Target, a peroxiredoxin family protein from Caldibacillus debilis: MGKRAPDFQLPALSGGRIRLSDYRGKRVVLNFWASWCGPCRKEMPEMAEFYGKRRGGGVEILAVNMTFSERNRLAVEEFAREGGFIFPILLDEKEAAADLYRIITIPTTYFLNEEGIITGIRIGPLDKKILEDFGEGGK

Starting nanobody, numbered sequentially along the chain: QVQLQESGGGLVQPGGSLRLSCAASGFTFSKNAMRWYRQAPGEEREFVAFIFPGGGAANYADSVKGRFTISRDNGKNTLYLQMNSLKPEDTAVYFCVARVGPDKYSWGQGTQVTVSS

Predicted starting complex, target first:
């Protein structure tokens, strides 16, 4: 809390690789989730709605899938397709980001300001109020 | 040194139950995700269950969902697998597995579970 979020680079479900530090200049919702996680499944539509309203407005969602905990990548692909999610999904295949952020349970969400500084941490599911509070920024 | 010692295996009839334990030492148990794998004779090792360090989030192979429950007691550095409604297909050596570093996993010696009439 109040410190720069540790940097990392992971494969994206859409292809290529995404590095967290490339998102400086934007506020970031850094969400740790898995397709088998019930509370994660409930929060994802809320995240998609929030992202859609703020697309191009300086807020980004990076959804880090706990791929090392998944049965296979197909489970992740099917979940993302069924949900129609348009925000980036990153694949933590080797447990590296989970280690770096010391993820004890999911869902867990880190909120980052434009400088990559952690301004909030949520253990448990997000809801509309939590997301809107972050979206208002600076308040 | 990392040590993982499984126990609780044995011979059980179909439909029966067993509870496996894995005593862990040599690393910070409460900060590490834990896993169960199994291996039947002549087969490759098969994922069974995964649990996050906090103990509340767990995943299972399709073949054991609804019958097996993974749990942990971070105060006792012990991982558990409750196996209910056992089938002959569950016959295998069961291994406790911990991630002990980047791309480094430690395996226990295994405990034999035999489900037979």
């Amino acid at each position: 809390m109040g410190k720069r979020a540790p940097d990392f680079q992971l494969p994206a479900l859409s292809g290529g690789r995404i590095r967290l530090s490339d998102y400086r200049g934007k506020r970031v919702v850094l969400n740790f989730w898995a397709s088998w996680c019930g509370p994660c499944r409930k929060e994802m539509p809320e995240m998609a709605e929030f992202y859609g309203k703020r697309r191009g407005g300086g807020v980004e969602i990076l959804a880090v899938n706990m791929t090392f905990s998944e049965r296979n990548r197909l489970a992740v692909e099917e979940f993302a397709r069924e949900g129609g999610f348009i925000f980036p999904i990153l694949l933590d295949e080797k447990e590296a980001a989970a280690d770096l952020y010391r993820i004890i349970t999911i869902p867990t969400t880190y909120f980052l300001n434009e400088e990559g500084i952690i301004t909030g941490i949520r253990i448990g599911p997000l809801d509309k109020k939590i997301l809107e509070d972050f979206g208002e920024g600076g308040k | 040194q990392v040590q993982l010692q499984e126990s609780g295996g044995g011979l059980v009839q179909p439909g029966g139950s067993l509870r496996l334990s894995c005593a862990a030492s040599g690393f910070t148990f409460s900060k590490n995700a834990m896993r169960w794998y199994r291996q039947a004779p002549g087969e490759e090792r098969e994922f069974v269950a995964f649990i996050f360090p906090g103990g509340g989030a767990a995943n299972y192979a399709d073949s054991v969902k609804g019958r097996f429950t993974i749990s942990r007691d971070n105060g006792k550095n012990t991982l558990y697998l409750q196996m209910n409604s056992l089938k002959p297909e569950d016959t295998a050596v069961y291994f406790c597995v911990a991630r002990v570093g980047p791309d480094k996993y430690s395996w226990g010696q295994g405990t034999q579970v035999t489900v037979s009439s």

All structures and binding effects described here were computed rather than measured, and may be mistaken.

The first design, F50A/A58S in CDR2, was predicted to bind more weakly than the starting nanobody, which remained the baseline. F50 had rested against target F68 and S69, while A58 only grazed target W36. The variant could not be placed reliably on the target. Losing the aromatic ring was a plausible cause, though the substitutions were not separated.

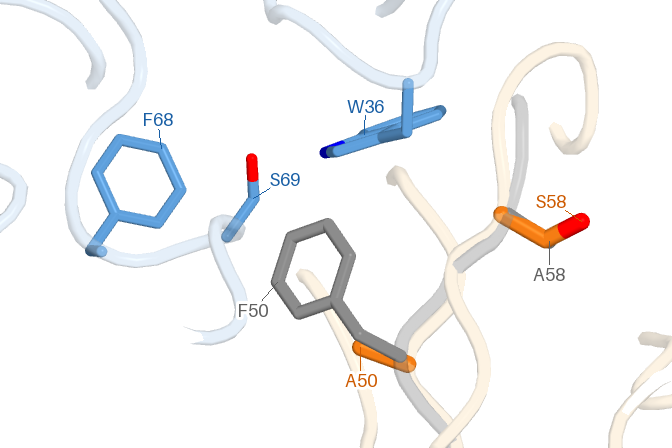
F50A/A58S laid onto the earlier pose near target W36, F68 and S69, with old side chains gray, new ones orange and target residues blue. Dashes in these pictures mark polar contacts in a single prediction; the text follows the consensus of the predictions, so the two can differ.

A33N in CDR1 was predicted to boost binding and became the baseline. Alanine had hardly reached target E95, whereas the asparagine amide hydrogen-bonded to it, a suitable pairing for a carboxylate. In CDR3, binder Y105 also gained a hydrogen bond to E95, and binder D103 formed a salt bridge with target K94. These polar gains apparently outweighed the lost contact between binder F52 and target I103.

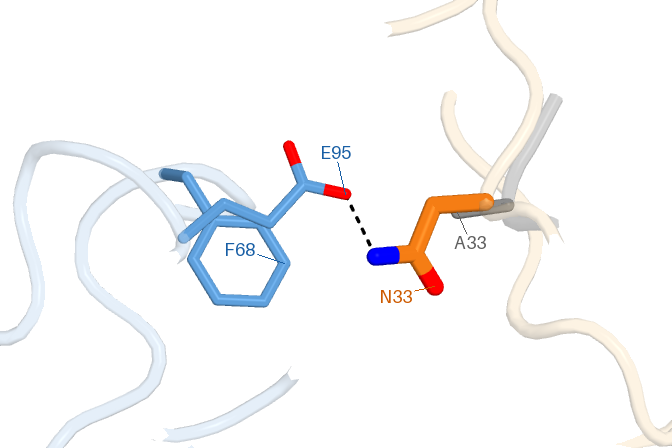
A33N with target F68 and E95.

With F52M in CDR2, predicted affinity was essentially unchanged, and the substitution was not kept. Phenylalanine had lain against a largely hydrophobic target patch of W36, M66, F68, I104, T105 and I106. Methionine covered much the same surface, trading F68 for I103, which suggested that an aromatic ring was not essential here. Framework residue D62 also lost its packing against target R71.

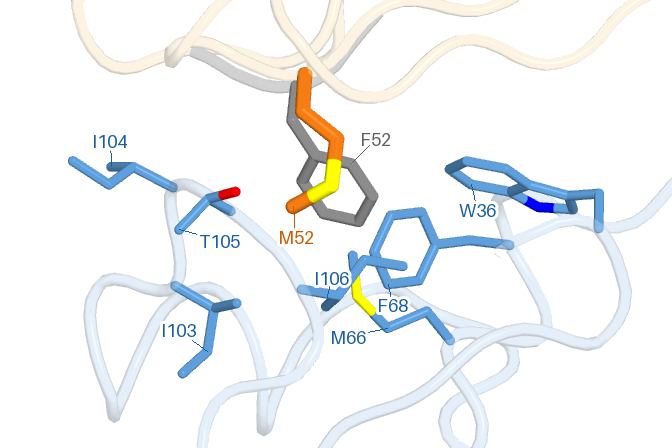
F52M among target W36, M66, F68 and I103 to I106.

N33L/R99T was predicted to bind far more weakly, and no dependable pose emerged. N33 had hydrogen-bonded to target E95. R99, in CDR3, had lain against E95, hydrogen-bonded to the backbone of target K94 and formed a salt bridge with target D99. Leucine cannot donate a side-chain hydrogen bond and threonine is short and uncharged, so the pair probably left this acidic patch poorly matched.

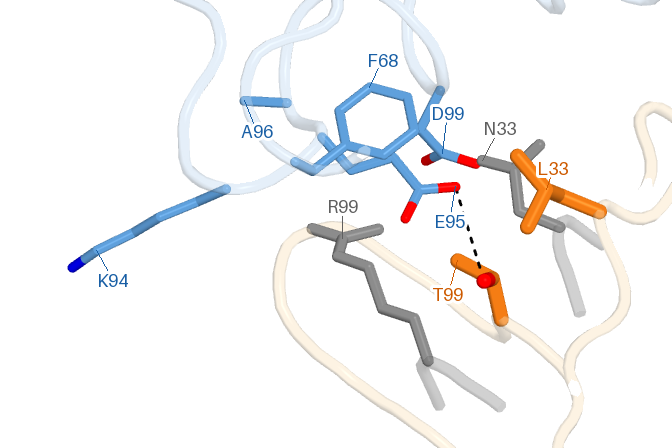
N33L/R99T near target K94, E95 and D99.

A57L in CDR2 made no appreciable difference to predicted binding, so the baseline stood. Leucine kept alanine's contact with target W36 and reached target I106 as well. There was room for a larger hydrophobic side chain, but the added contact brought no evident benefit.

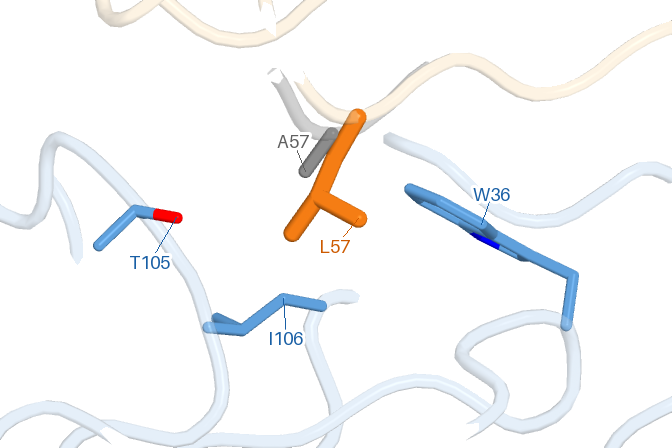
A57L beside target W36, T105 and I106.

For F52R/D103E, predicted affinity was much lower, with no trustworthy placement on the target. Arginine put a charge where F52 had met the hydrophobic patch, while glutamate lengthened the acid that had paired with target K94. The first change looked chemically more disruptive, but this design alone could not apportion the loss.

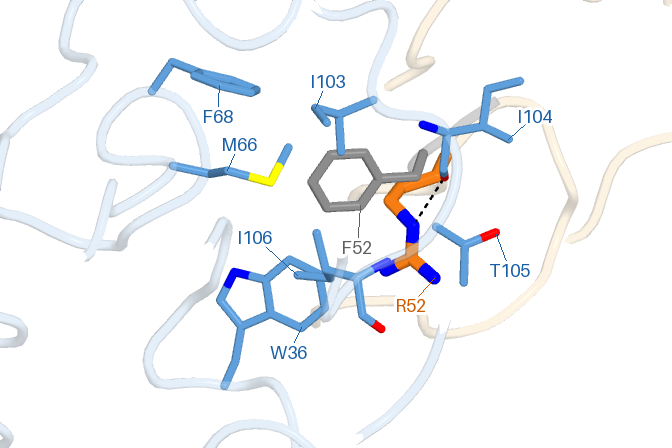
F52R near target W36, M66, F68 and I103 to I106.

F50N was predicted to diminish binding sharply, and the arrangement of the complex became uncertain. A small polar amide presumably could not replace the broad nonpolar face that phenylalanine had presented to target F68 and S69.

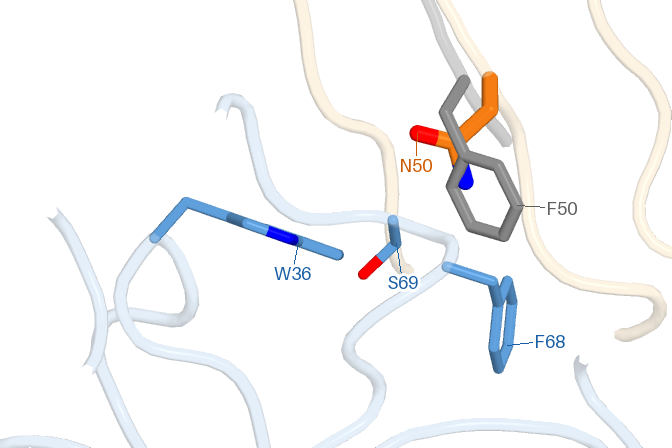
F50N with target W36, F68 and S69.

The N59Q design, altered in CDR2, was predicted to bind much more weakly and gave no reliable pose. N59 had leaned on target W36 and hydrogen-bonded to the backbone of target S69. Glutamine offers the same amide one methylene farther out, so that bond probably depended on precise reach.

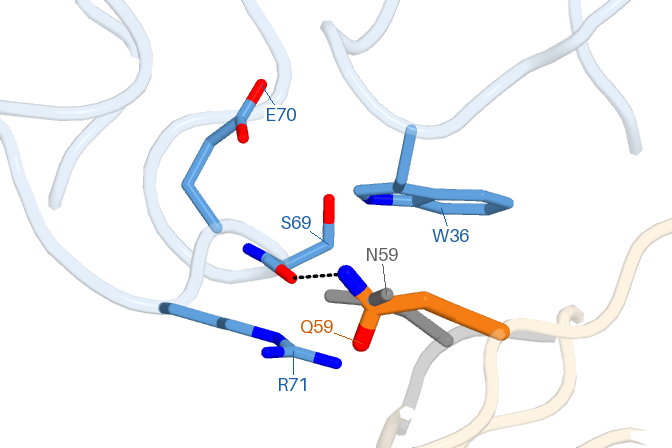
N59Q near target W36, S69, E70 and R71.

Predicted affinity was far lower with F50Y, which also left the binding position unresolved. Tyrosine retained the ring that had met target F68 and S69 and added only a hydroxyl, which may have been crowded or buried without a partner. Together with the alanine and asparagine variants, this suggested a closely fitted nonpolar site.

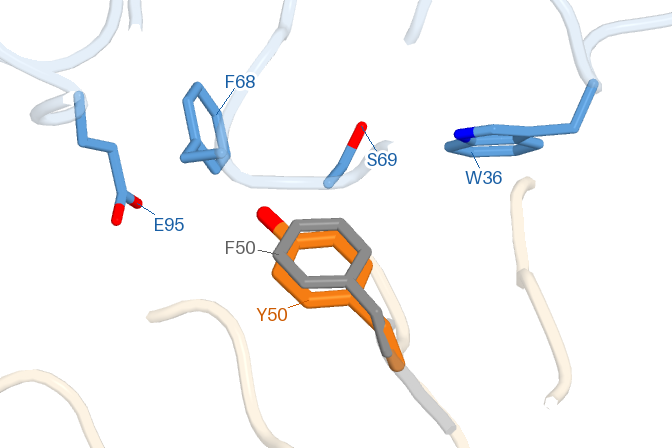
F50Y with target W36, F68, S69 and E95.

F52L/A58Y was predicted to diminish binding. Leucine held on to target I104, T105 and I106 but lost phenylalanine's contacts with W36, M66 and F68. Tyrosine at 58 only brushed W36, as alanine had, and binder D103 lost its packing against target K94. Leucine may have been too short to span the patch as phenylalanine and methionine did, though A58Y could have contributed.

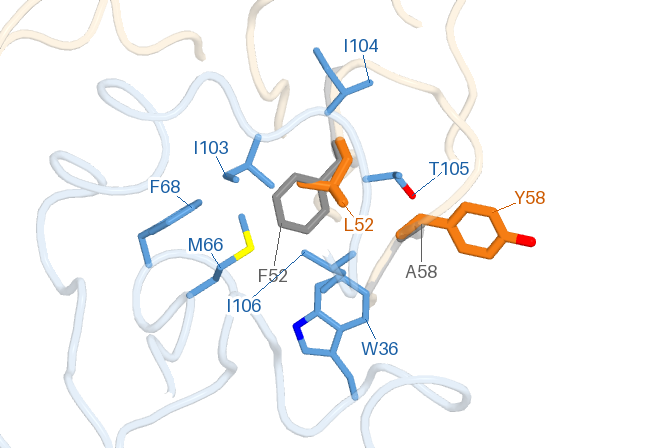
F52L/A58Y near target W36, M66, F68 and I103 to I106.

On its own, F52R was predicted to bind far more weakly, again without a credible pose. Arginine was therefore enough to account for the earlier F52R/D103E result. Although long and flexible like methionine, it ends in a charged group that was probably costly to bury in the hydrophobic patch.

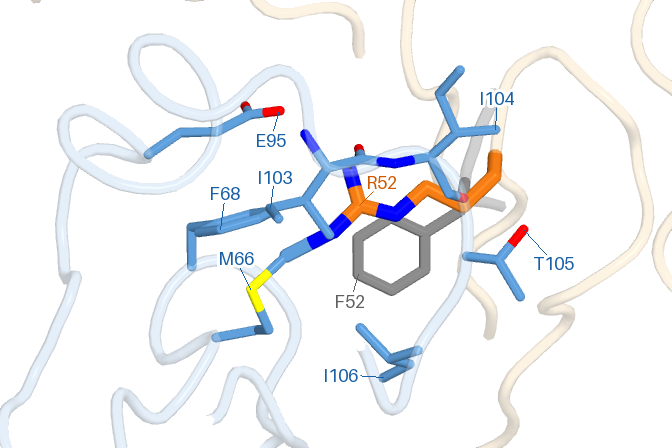
F52R near target M66, F68, E95 and I103 to I106.

G54I/A57L in CDR2 was predicted to bind more tightly and became the new baseline. Glycine had made a backbone-to-backbone hydrogen bond with target I104, and in this model isoleucine replaced it with nonpolar contact to the same residue. L57 again touched target W36 and I106. Binder R99 settled against target D99, while binder D103 lost its packing against target K94. Since A57L alone had been neutral, the gain probably came from I54, by itself or together with L57.

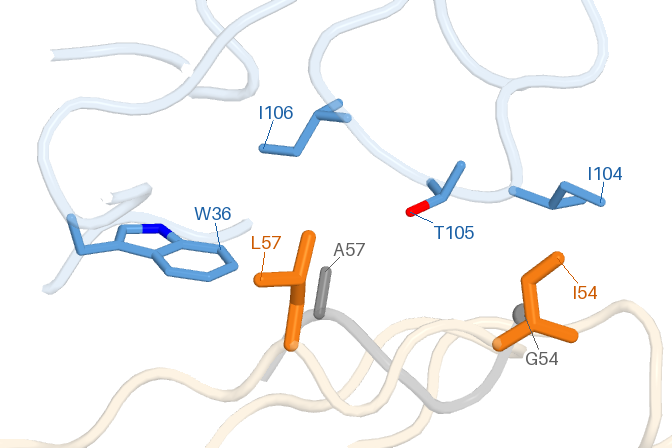
G54I/A57L with target W36, I104, T105 and I106.

I54L/N59E gave a much lower predicted affinity. L54 still lay against target I104 and added backbone hydrogen bonds with I104 and T105. E59 stayed against target W36 but lost asparagine's hydrogen bond to the S69 backbone. Neither substitution was isolated, but the result fitted the earlier N59Q design and a need for a short amide at 59.

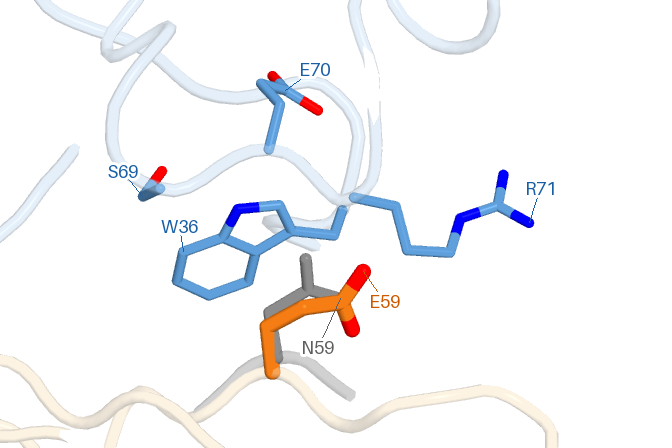
N59E near target W36, S69, E70 and R71.

F52M, now in the presence of I54 and L57, was predicted to boost binding and was carried forward. In this baseline F52 had touched target W36, I104, T105 and I106 but no longer M66. Methionine kept those contacts and recovered M66. Binder L57 also reached target T105, although binder Y105 lost its hydrogen bond to target E95. The flexible side chain may have suited the bulkier loop better, which would explain why the same substitution had been neutral before.

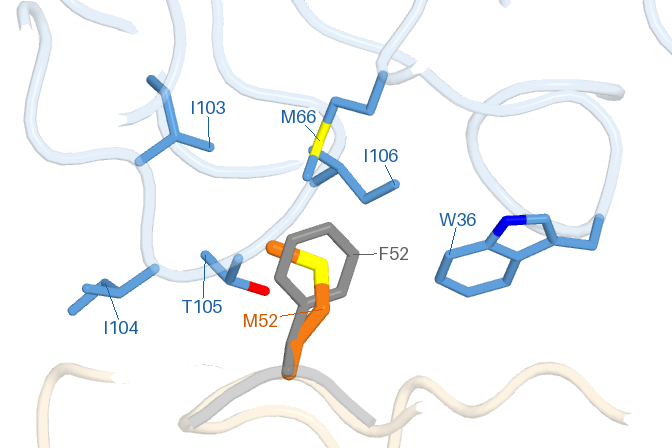
F52M among target W36, M66 and I103 to I106.

The N33L/G55H design was predicted to bind far more weakly. L33 touched target F68 but gave up the hydrogen bond to target E95. In CDR2, histidine lay against target T105 and hydrogen-bonded to it, where glycine had made only slight contact. Binder Y105 regained its bond to E95, but M52 lost target I106 and L57 lost target T105. Either the missing amide or a displaced CDR2 could have been responsible.

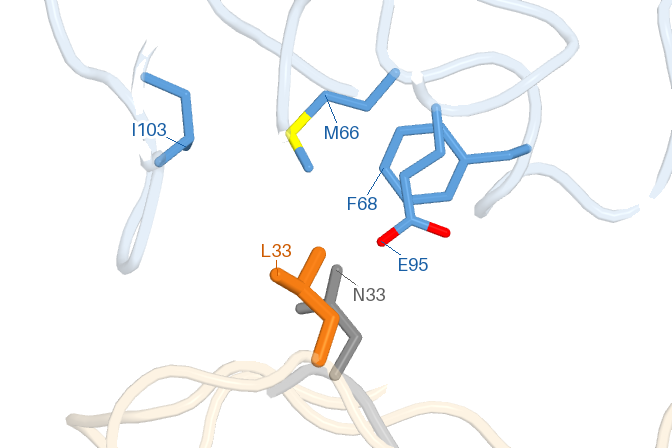
N33L with target M66, F68, E95 and I103.

Y105N lowered predicted affinity. The tyrosine had only skimmed target E95 in this baseline, and asparagine made no consistent contact with the target. So small a change in contacts did not fully explain the loss, although tyrosine had been long enough to hydrogen-bond to E95 in other designs.

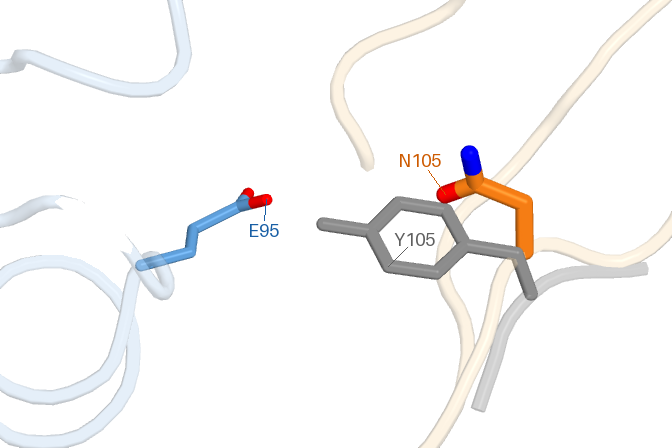
Y105N and target E95.

K31L/D103E was predicted to bind more tightly and became the baseline. In CDR1, leucine remained at the fringe of target I104, as lysine had been. D103 had scarcely reached target K94, whereas the longer glutamate lay against it and formed a salt bridge. Binder Y105 also recovered its hydrogen bond to target E95. Better reach was a plausible explanation, but removing the charge at 31, which had sat near target R102 in the starting design, might also have helped.

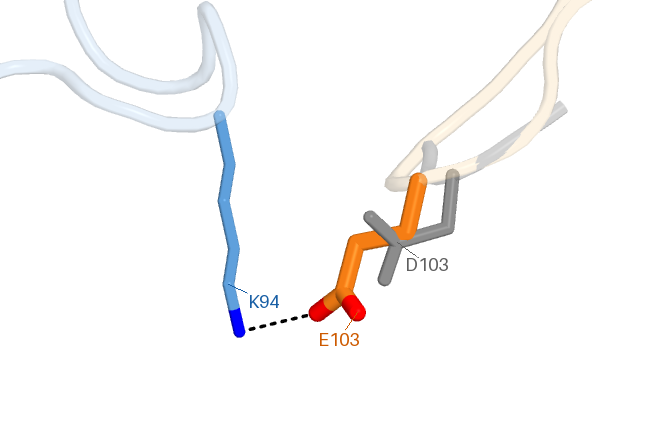
D103E and target K94.

The best design overall carried K31L, A33N, F52M, G54I, A57L and D103E. It was predicted to bind far more tightly than the starting nanobody, with a confidently modelled interface in which I54 both touched target I104 and made the backbone hydrogen bond to it.

Final sequence: QVQLQESGGGLVQPGGSLRLSCAASGFTFSLNNMRWYRQAPGEEREFVAFIMPIGGLANYADSVKGRFTISRDNGKNTLYLQMNSLKPEDTAVYFCVARVGPEKYSWGQGTQVTVSS

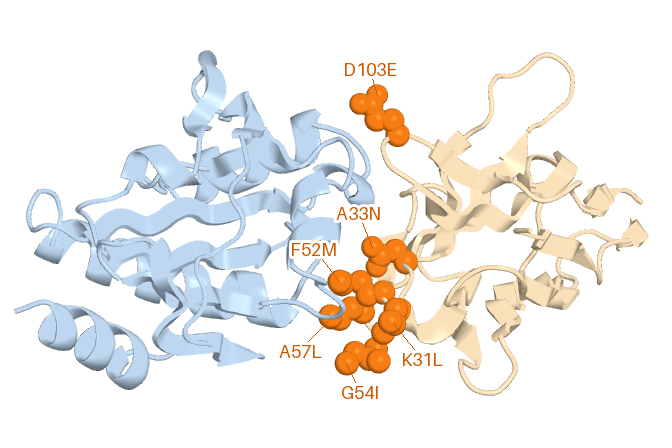
The final complex, with the target pale blue, the binder pale orange and side chains that differ from the start shown as orange spheres.

Overall, the predictions favored a hydrophobic CDR2 set against target W36, M66, F68 and I104 to I106. That meant phenylalanine at binder position 50, a long nonpolar side chain at 52 (methionine once I54 and L57 were present), and P53, I54 and L57 covering the neighboring surface. Asparagine at 59 supplied the hydrogen bond to the target S69 backbone.

Around the target's charged residues, the predictions favored complementary partners of sufficient reach: binder N33, R35 and Y105 for target E95, R99 for target D99, E103 for target K94, and framework D62 for target R71. They disfavored a smaller or more polar residue at 50, arginine at 52, a longer side chain at 59 and asparagine at 105. Leucine at 33 or 52 and threonine at 99 also looked best avoided, though each was seen only alongside another substitution.